# Side-chain swaps in a minibinder against a bacterial DUF72 domain-containing protein

Target, the DUF72 domain-containing protein: MEAIYPKVGCCGFPLNKPEFARRFPVAEVQQTFYQPPKKQETLKRWRAEVRPEFEYTLKAWQLITHPATSPTYRRVTSKLAKDELECCGSFQDSLIVHEAWLNTKACAQALGAKLVLFQCPPSFAPTLQNISQMKKFFAKVKRDDLTFLWEPRGYWTEEVIERLCRELNLIHAVDPFLNHTVTPEFVYYRLHGGKDFRHVYSEKQMRNLLNIIPAGKPSYIMFNNIAMLENATRFQDMAETLKHTQELELH

Starting minibinder, 92 residues: SSDEFETLRNFLMMAVERLAETGSEAVAEEIMEIIKDSLEANFDAANVAQLLMNGGRAQGPEVGRALLERIARAAKENGFPEIAELIEERLR

The two are predicted to dock like this:
Amino acid sequence: MEAIYPKVGCCGFPLNKPEFARRFPVAEVQQTFYQPPKKQETLKRWRAEVRPEFEYTLKAWQLITHPATSPTYRRVTSKLAKDELECCGSFQDSLIVHEAWLNTKACAQALGAKLVLFQCPPSFAPTLQNISQMKKFFAKVKRDDLTFLWEPRGYWTEEVIERLCRELNLIHAVDPFLNHTVTPEFVYYRLHGGKDFRHVYSEKQMRNLLNIIPAGKPSYIMFNNIAMLENATRFQDMAETLKHTQELELH
Amino acid sequence: SSDEFETLRNFLMMAVERLAETGSEAVAEEIMEIIKDSLEANFDAANVAQLLMNGGRAQGPEVGRALLERIARAAKENGFPEIAELIEERLR
Repeated sequence: MEAIYPKVGCCGFPLNKPEFARRFPVAEVQQTFYQPPKKQETLKRWRAEVRPEFEYTLKAWQLITHPATSPTYRRVTSKLAKDELECCGSFQDSLIVHEAWLNTKACAQALGAKLVLFQCPPSFAPTLQNISQMKKFFAKVKRDDLTFLWEPRGYWTEEVIERLCRELNLIHAVDPFLNHTVTPEFVYYRLHGGKDFRHVYSEKQMRNLLNIIPAGKPSYIMFNNIAMLENATRFQDMAETLKHTQELELH
Repeated sequence: SSDEFETLRNFLMMAVERLAETGSEAVAEEIMEIIKDSLEANFDAANVAQLLMNGGRAQGPEVGRALLERIARAAKENGFPEIAELIEERLR
């Protein structure tokens, strides 16, 4: 079966996994960011309970990207010593970050996922040290058939993001209502609904979003706002209607 | 912070799923702690109730209703009557 773009989905599961997978082509797994399941059988079950055409993407474990001072560590269940915690985050060249990558890669394999998101906190600023660590990390990891997505936060310029994505073979994951993608050949939009995730996208906003998706390119449109189920449902209907209308006009 | 809001949202939804899977009182208590943390982080009660409704909806109509009725009772008992009332209103 051919891939049909845009693929509309959610960051997480606003329905049970089998029902979500019947209605949408893709979801981004969030649990792997906070704390990967301890057993691979859990992830293999998640793969097995949805139709084979359904795509999981996943968010890389926070130990790679986020310092241990992040509030996101509240639910980490792995036992980490104080000196190990100091070596977490910012793509540090440390054993704990390396092991966190191996765990993340194992999660991708168990889910059958091909896209791995590295979302960084605002505190991961464009310093020489952070850029050097990022370059070193992505040079060392073995990607196999995985595609890597990067979502910077904070004060990164478009020029720096473009250069790093090109040099490191990364796809820019971005909220299109805040910034432009620097990788228009492969789109991964994460729609956050503002700082508190409360925004409900209007029909006009969703129509404008449809108009900026590059035609004929891989495109993932991932809703991450509180109203994600309603907005993803409506956006998918609009995208299908547009595609059908365009097909009729070509004939 | 934006990271804190996203984290609390995701923890609520994941915990509701775990409550559906296990029926565990410890998970129900965890949900009450996350509600408390969310309100202290300035999520308003309507947003918290909507997140809980989303988590319950994910379990299907019958299981989700029973689960949300349980959560509303626990919220009332744990000092979150506004959350309980909002859930109950949305179940009617």

At the starting site, binder helix 1 runs past the target's aromatic Y34 and F197 and the loops bearing R74, R75 and N224. Helix 2 touches target R75, while helix 3 and the loop before it reach target R198 and I226.

All structures and binding outcomes here are computed predictions, not assay measurements. Each design is compared with the parent sequence, meaning the best sequence so far.

## Helix 1 and the target loops

The first design swaps R to V at position 9, and its predicted affinity is lower than that of the parent sequence. Binder R9 lies against target N224 and hydrogen-bonds to it, including to its backbone. Valine's short hydrocarbon side chain cannot make those bonds, a likely cause, though the variant yields no reliable structure to check.

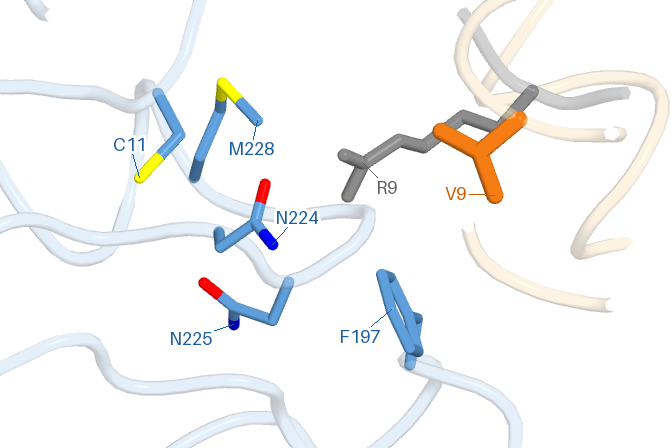
R to V at position 9, with the old side chain gray, the new one orange and target residues, including F197 and N224, blue. Only one of the repeated predictions is pictured each time, with dashes for its possible hydrogen bonds; only those that persist from model to model count as bonds in the text.

With E to L at position 6, the binder is expected to lose a great deal of affinity. Binder E6 rests on target F197 and hydrogen-bonds to target N224. The variant's placement is uncertain, but the result suggests that a hydrophobic side chain cannot stand in for the carboxylate, even beside an aromatic ring.

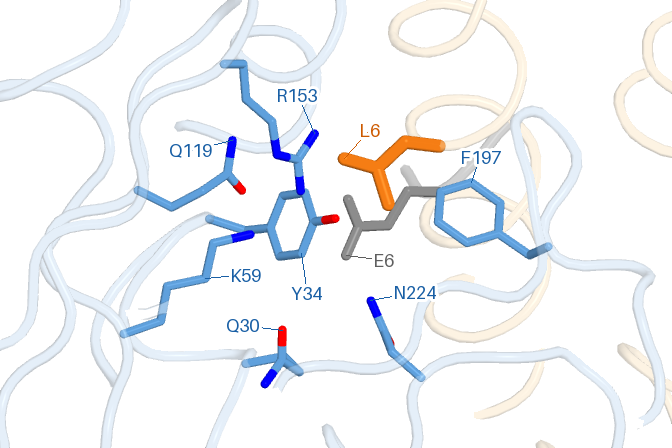
E to L at position 6, with target K59, R153, F197 and N224.

For E to G at position 4, the computed verdict is a loss. Binder E4 sits against target P71 and forms a salt bridge with target R74. Glycine offers neither interaction and tends to loosen helices. Either effect could matter, and no dependable complex is available to tell them apart.

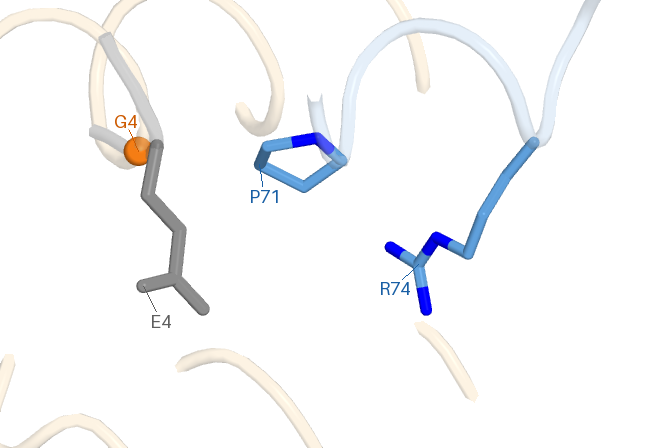
E to G at position 4, with target P71 and R74.

Carrying S to I at position 2, the modelled complex appears far more stable than that of the parent sequence. Serine touches target K195 and hydrogen-bonds to its backbone, whereas isoleucine nestles against target R153, H192 and F197. Binder D3 gains hydrogen bonds to target H66 and Q119, and binder E6 gains a salt bridge to target R153, although binder M14 leaves target Q31. The larger nonpolar side chain probably seats the start of the helix so that nearby acids can engage. The swap is carried forward.

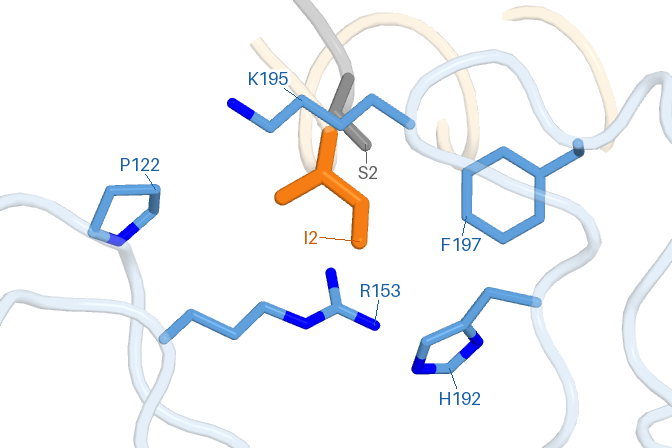
S to I at position 2, with target R153, H192, K195 and F197.

On this new parent sequence, E to L at position 6 again gives much lower predicted affinity. Binder E6 now forms salt bridges with target K59, R153 and R190, besides its contacts with target F197 and N224. The variant cannot be placed with confidence, but leucine would presumably leave that basic cluster without its countercharge.

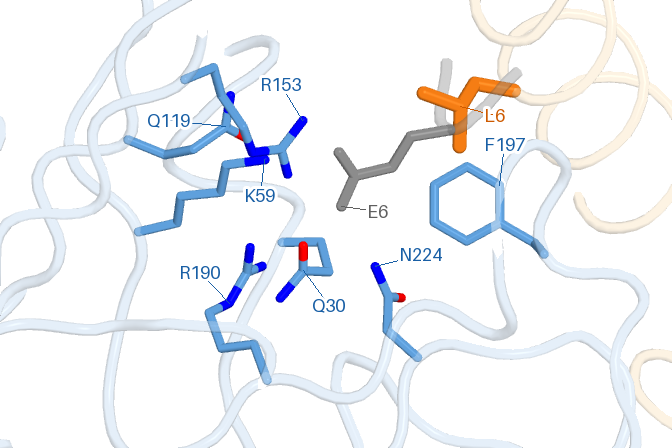
E to L at position 6, with target K59, R153, R190 and F197.

## The binder loop beside target R198

With N to G at position 42, the binder is predicted to gain affinity. Binder N42 makes a backbone hydrogen bond to target R198, which glycine only grazes, so the contacts do not explain the gain. Glycine may let the loop turn with less strain. The parent sequence now carries I2 and G42.

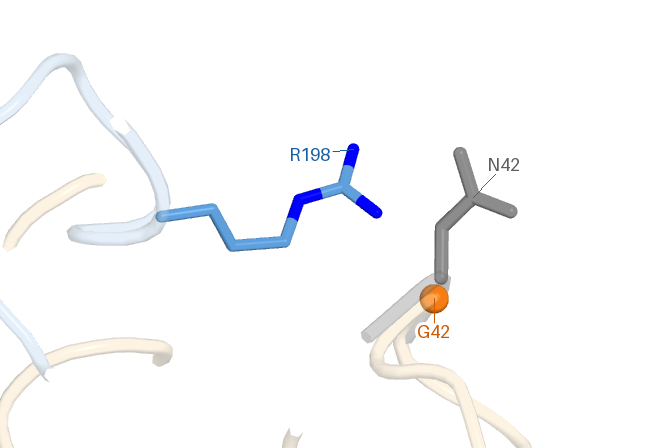
N to G at position 42, with target R198.

## The contact faces of helices 1 and 3

For F to D at position 11, the computed verdict is a large loss. Binder F11 lies among target Y34, R74, R75 and V76. Aspartate forms salt bridges with both arginines, but these apparently cannot replace the ring's broad packing. A few contacts appear elsewhere, while binder I2 loses target R153 and H192, and binder D3 loses its bond to target H66.

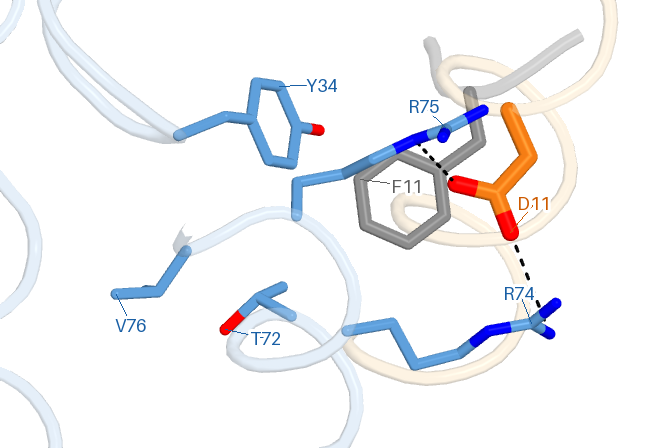
F to D at position 11, with target Y34, R74, R75 and V76.

Carrying D to N at position 3, the modelled complex appears far less stable. Binder D3 hydrogen-bonds to target H66 and Q119, rests on target P121 and P122, and forms a salt bridge with target R153. Asparagine is nearly the same size but neutral, which points to the charge as important, although no trustworthy structure confirms this.

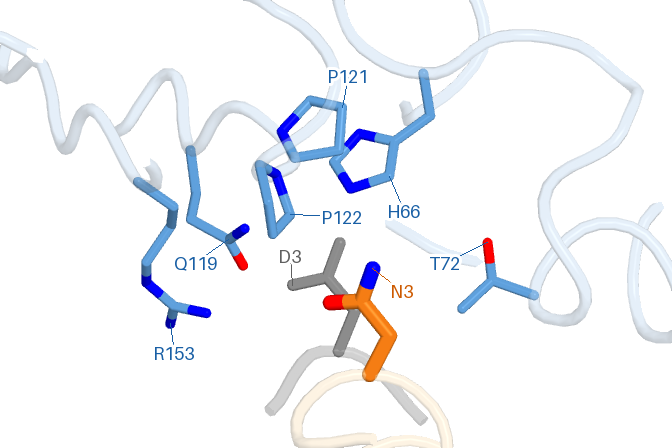
D to N at position 3, with target H66, Q119, P121, P122 and R153.

The design with L to I at position 51 has higher predicted affinity than the parent sequence. Both side chains contact target I226 from helix 3, and the only new contact is a distant one, between binder D3 and target T72. Isoleucine's branching may fit the surface better, but the contacts leave the reason open. I51 joins I2 and G42 in the parent sequence.

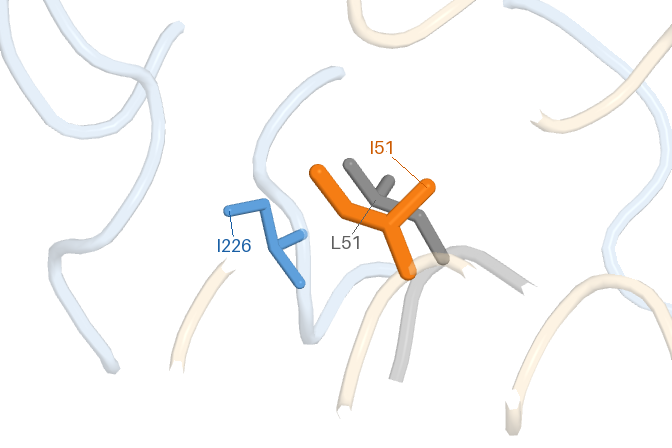
L to I at position 51, with target I226.

With F to A at position 11, the binder is expected to lose much of its affinity. Alanine gives up the ring's packing and only brushes target R75. Binder D3 loses its bonds to target H66 and Q119, and binder E6 loses target R190, despite a new salt bridge from binder D37 to target R74. As with aspartate, removing the ring seems to unsettle contacts well along the helix.

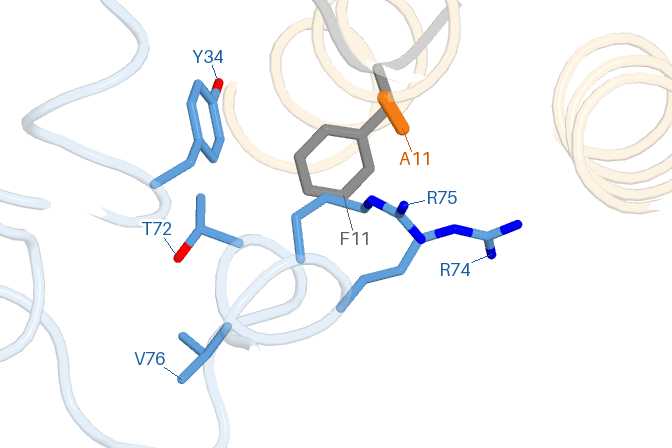
F to A at position 11, with target Y34, R74, R75 and V76.

For D to V at position 3 together with N to Q at position 47, the computed verdict is a large loss. On helix 3, glutamine keeps asparagine's hydrogen bond to target R198 and its packing against target R198 and I226. Valine touches target P71 but gives up the polar links to target H66, Q119 and R153, and binder I2 comes away from target R153, H192 and F197. Position 3 is the likelier cause, though neither swap is tested alone.

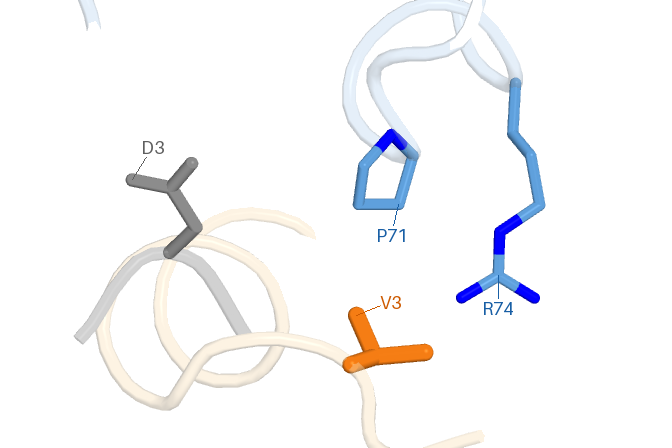
D to V at position 3, with the old binder laid onto the new pose beside target P71 and R74.

Carrying I to L at position 2, the modelled complex appears about as stable as that of the parent sequence. Leucine keeps isoleucine's contacts with target R153, H192 and F197 and adds target K195. This patch seems to accept either shape of bulky aliphatic side chain. The parent sequence retains I2.

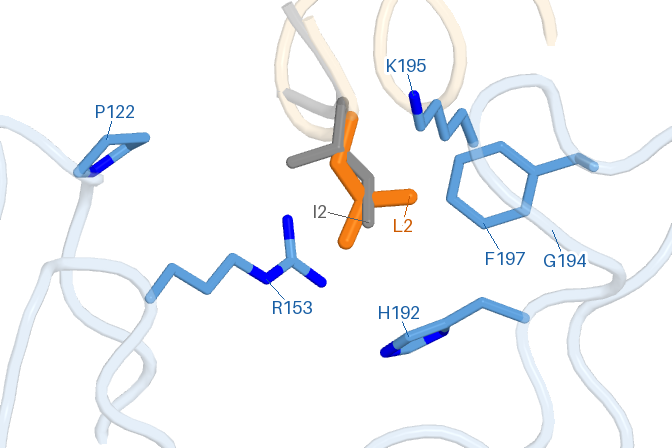
I to L at position 2, with target R153, H192, K195 and F197.

## Helix 2 beside target R75

The design with E to L at position 33 has predicted affinity similar to that of the parent sequence. Binder E33 forms a salt bridge with target R75, which leucine hardly reaches. Binder D37 picks up a salt bridge to target R74, so either it compensates or the original pair contributes little. E33 stays.

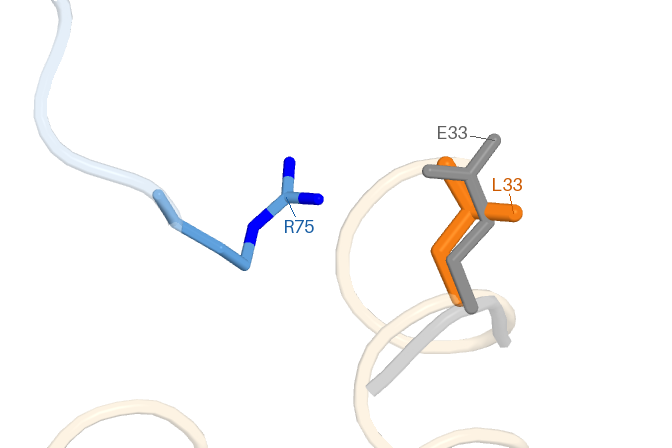
E to L at position 33, with target R75.

## Helix 1 around target R153 and F197

With E to G at position 6, the binder is predicted to lose affinity. The salt bridges to target K59, R153 and R190 and the hydrogen bond to target N224 disappear, leaving faint contact with target Y34 and F197. The penalty is smaller than for leucine, perhaps because glycine removes the charge without also pushing hydrocarbon into a polar pocket.

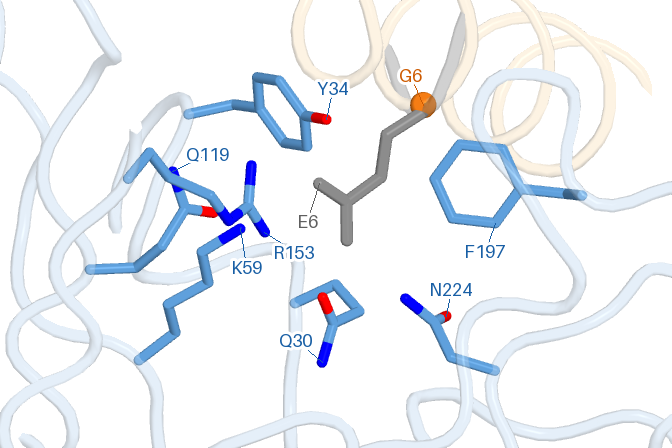
E to G at position 6, with target Y34, K59, R153, F197 and N224.

For D to T at position 3, the computed verdict is a large loss. Threonine merely skims target P71 and P122, replacing none of aspartate's bonds to target H66, Q119 and R153. Binder I2 also loses target R153 and H192, and binder E6 loses target R190. A neutral polar group again seems a poor substitute for the carboxylate.

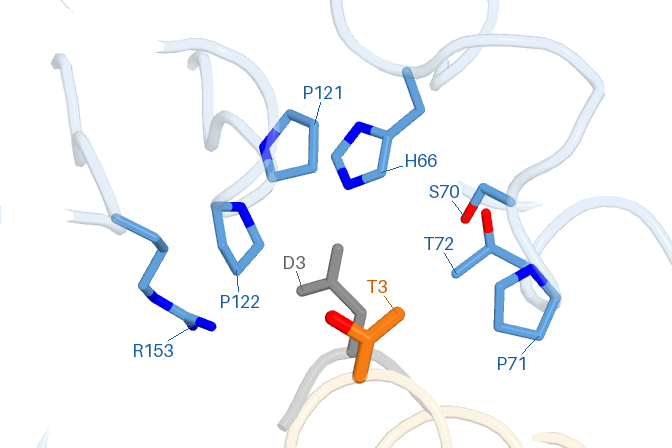
D to T at position 3, with target H66, P71, P122 and R153.

Carrying E to P at position 6 and R to G at position 57, the modelled complex appears far less stable. The swaps remove both the acid facing the target's basic cluster and a helix 3 arginine that lies on target L229 and pairs with target E230. Proline and glycine can also destabilize helices. No reliable binding arrangement emerges, and each swap's share is unresolved, though every single swap tried at position 6 also fares worse.

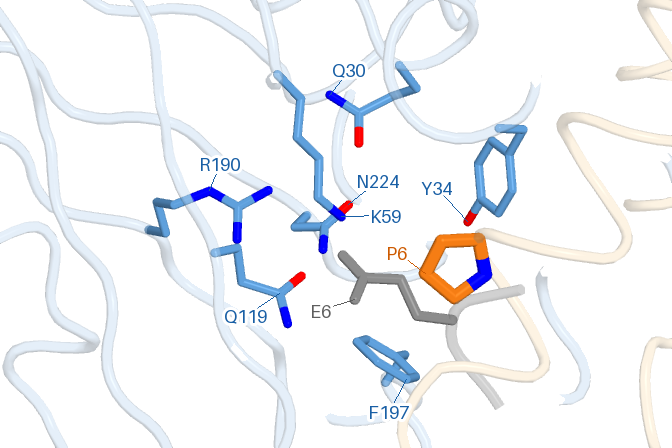
E to P at position 6, with target K59, R190, F197 and N224.

The design with F to L at position 5 and R to K at position 9 has higher predicted affinity than the parent sequence. Leucine keeps phenylalanine's contacts with target D196 and F197. Lysine preserves arginine's hydrogen bonds to target N224 and adds packing against target F197. Binder F43 gains contact with target R198, while binder D44 loses its salt bridge there and binder I2 loses target H192. The pair may fit better around target F197, but neither swap can be credited alone. Both are kept.

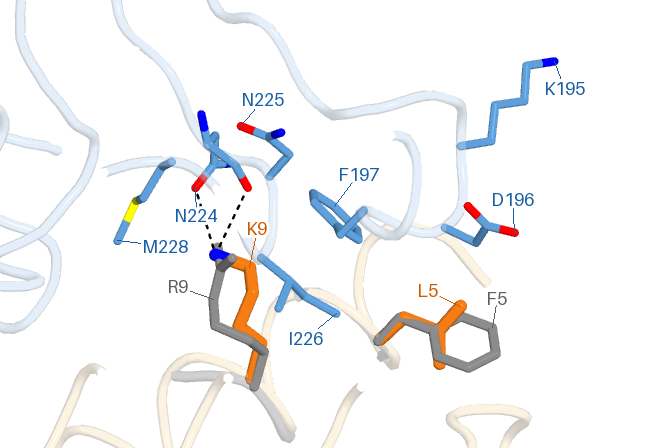
F to L at position 5 and R to K at position 9, with target D196, F197 and N224.

## The whole interface

The best design combines I2, L5, K9, G42 and I51. Its predicted binding is far better than that of the starting sequence, and its interface is modelled with confidence.

Best sequence: SIDELETLKNFLMMAVERLAETGSEAVAEEIMEIIKDSLEAGFDAANVAQILMNGGRAQGPEVGRALLERIARAAKENGFPEIAELIEERLR

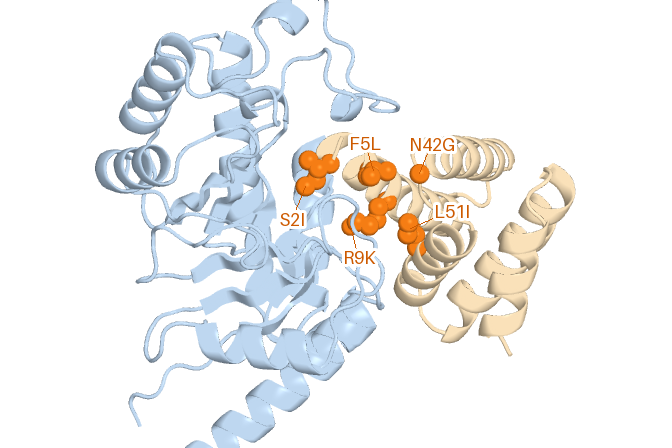
The whole final complex, with the target pale blue, the binder pale orange and side chains that differ from the start as orange spheres.

The predictions favor an interface carried by helix 1, with acids at positions 3 and 6. Binder D3 engages target H66, Q119 and R153, and binder E6 meets target K59, R153 and R190. Flanking these, they favor a bulky aliphatic residue at position 2, either isoleucine or leucine, and phenylalanine at position 11 against target Y34, R74 and R75.

In supporting roles, the predictions favor glutamate at position 4 beside target R74 and a long hydrogen-bond donor at position 9 for target N224, with binder K9 and L5 the best pairing tried. Glycine at position 42 and isoleucine at position 51 help for less clear reasons, while position 33 tolerates losing its charge. They disfavor neutral replacements for the acids at positions 3 and 6, small side chains at positions 2 and 11, glycine at position 4 and valine at position 9.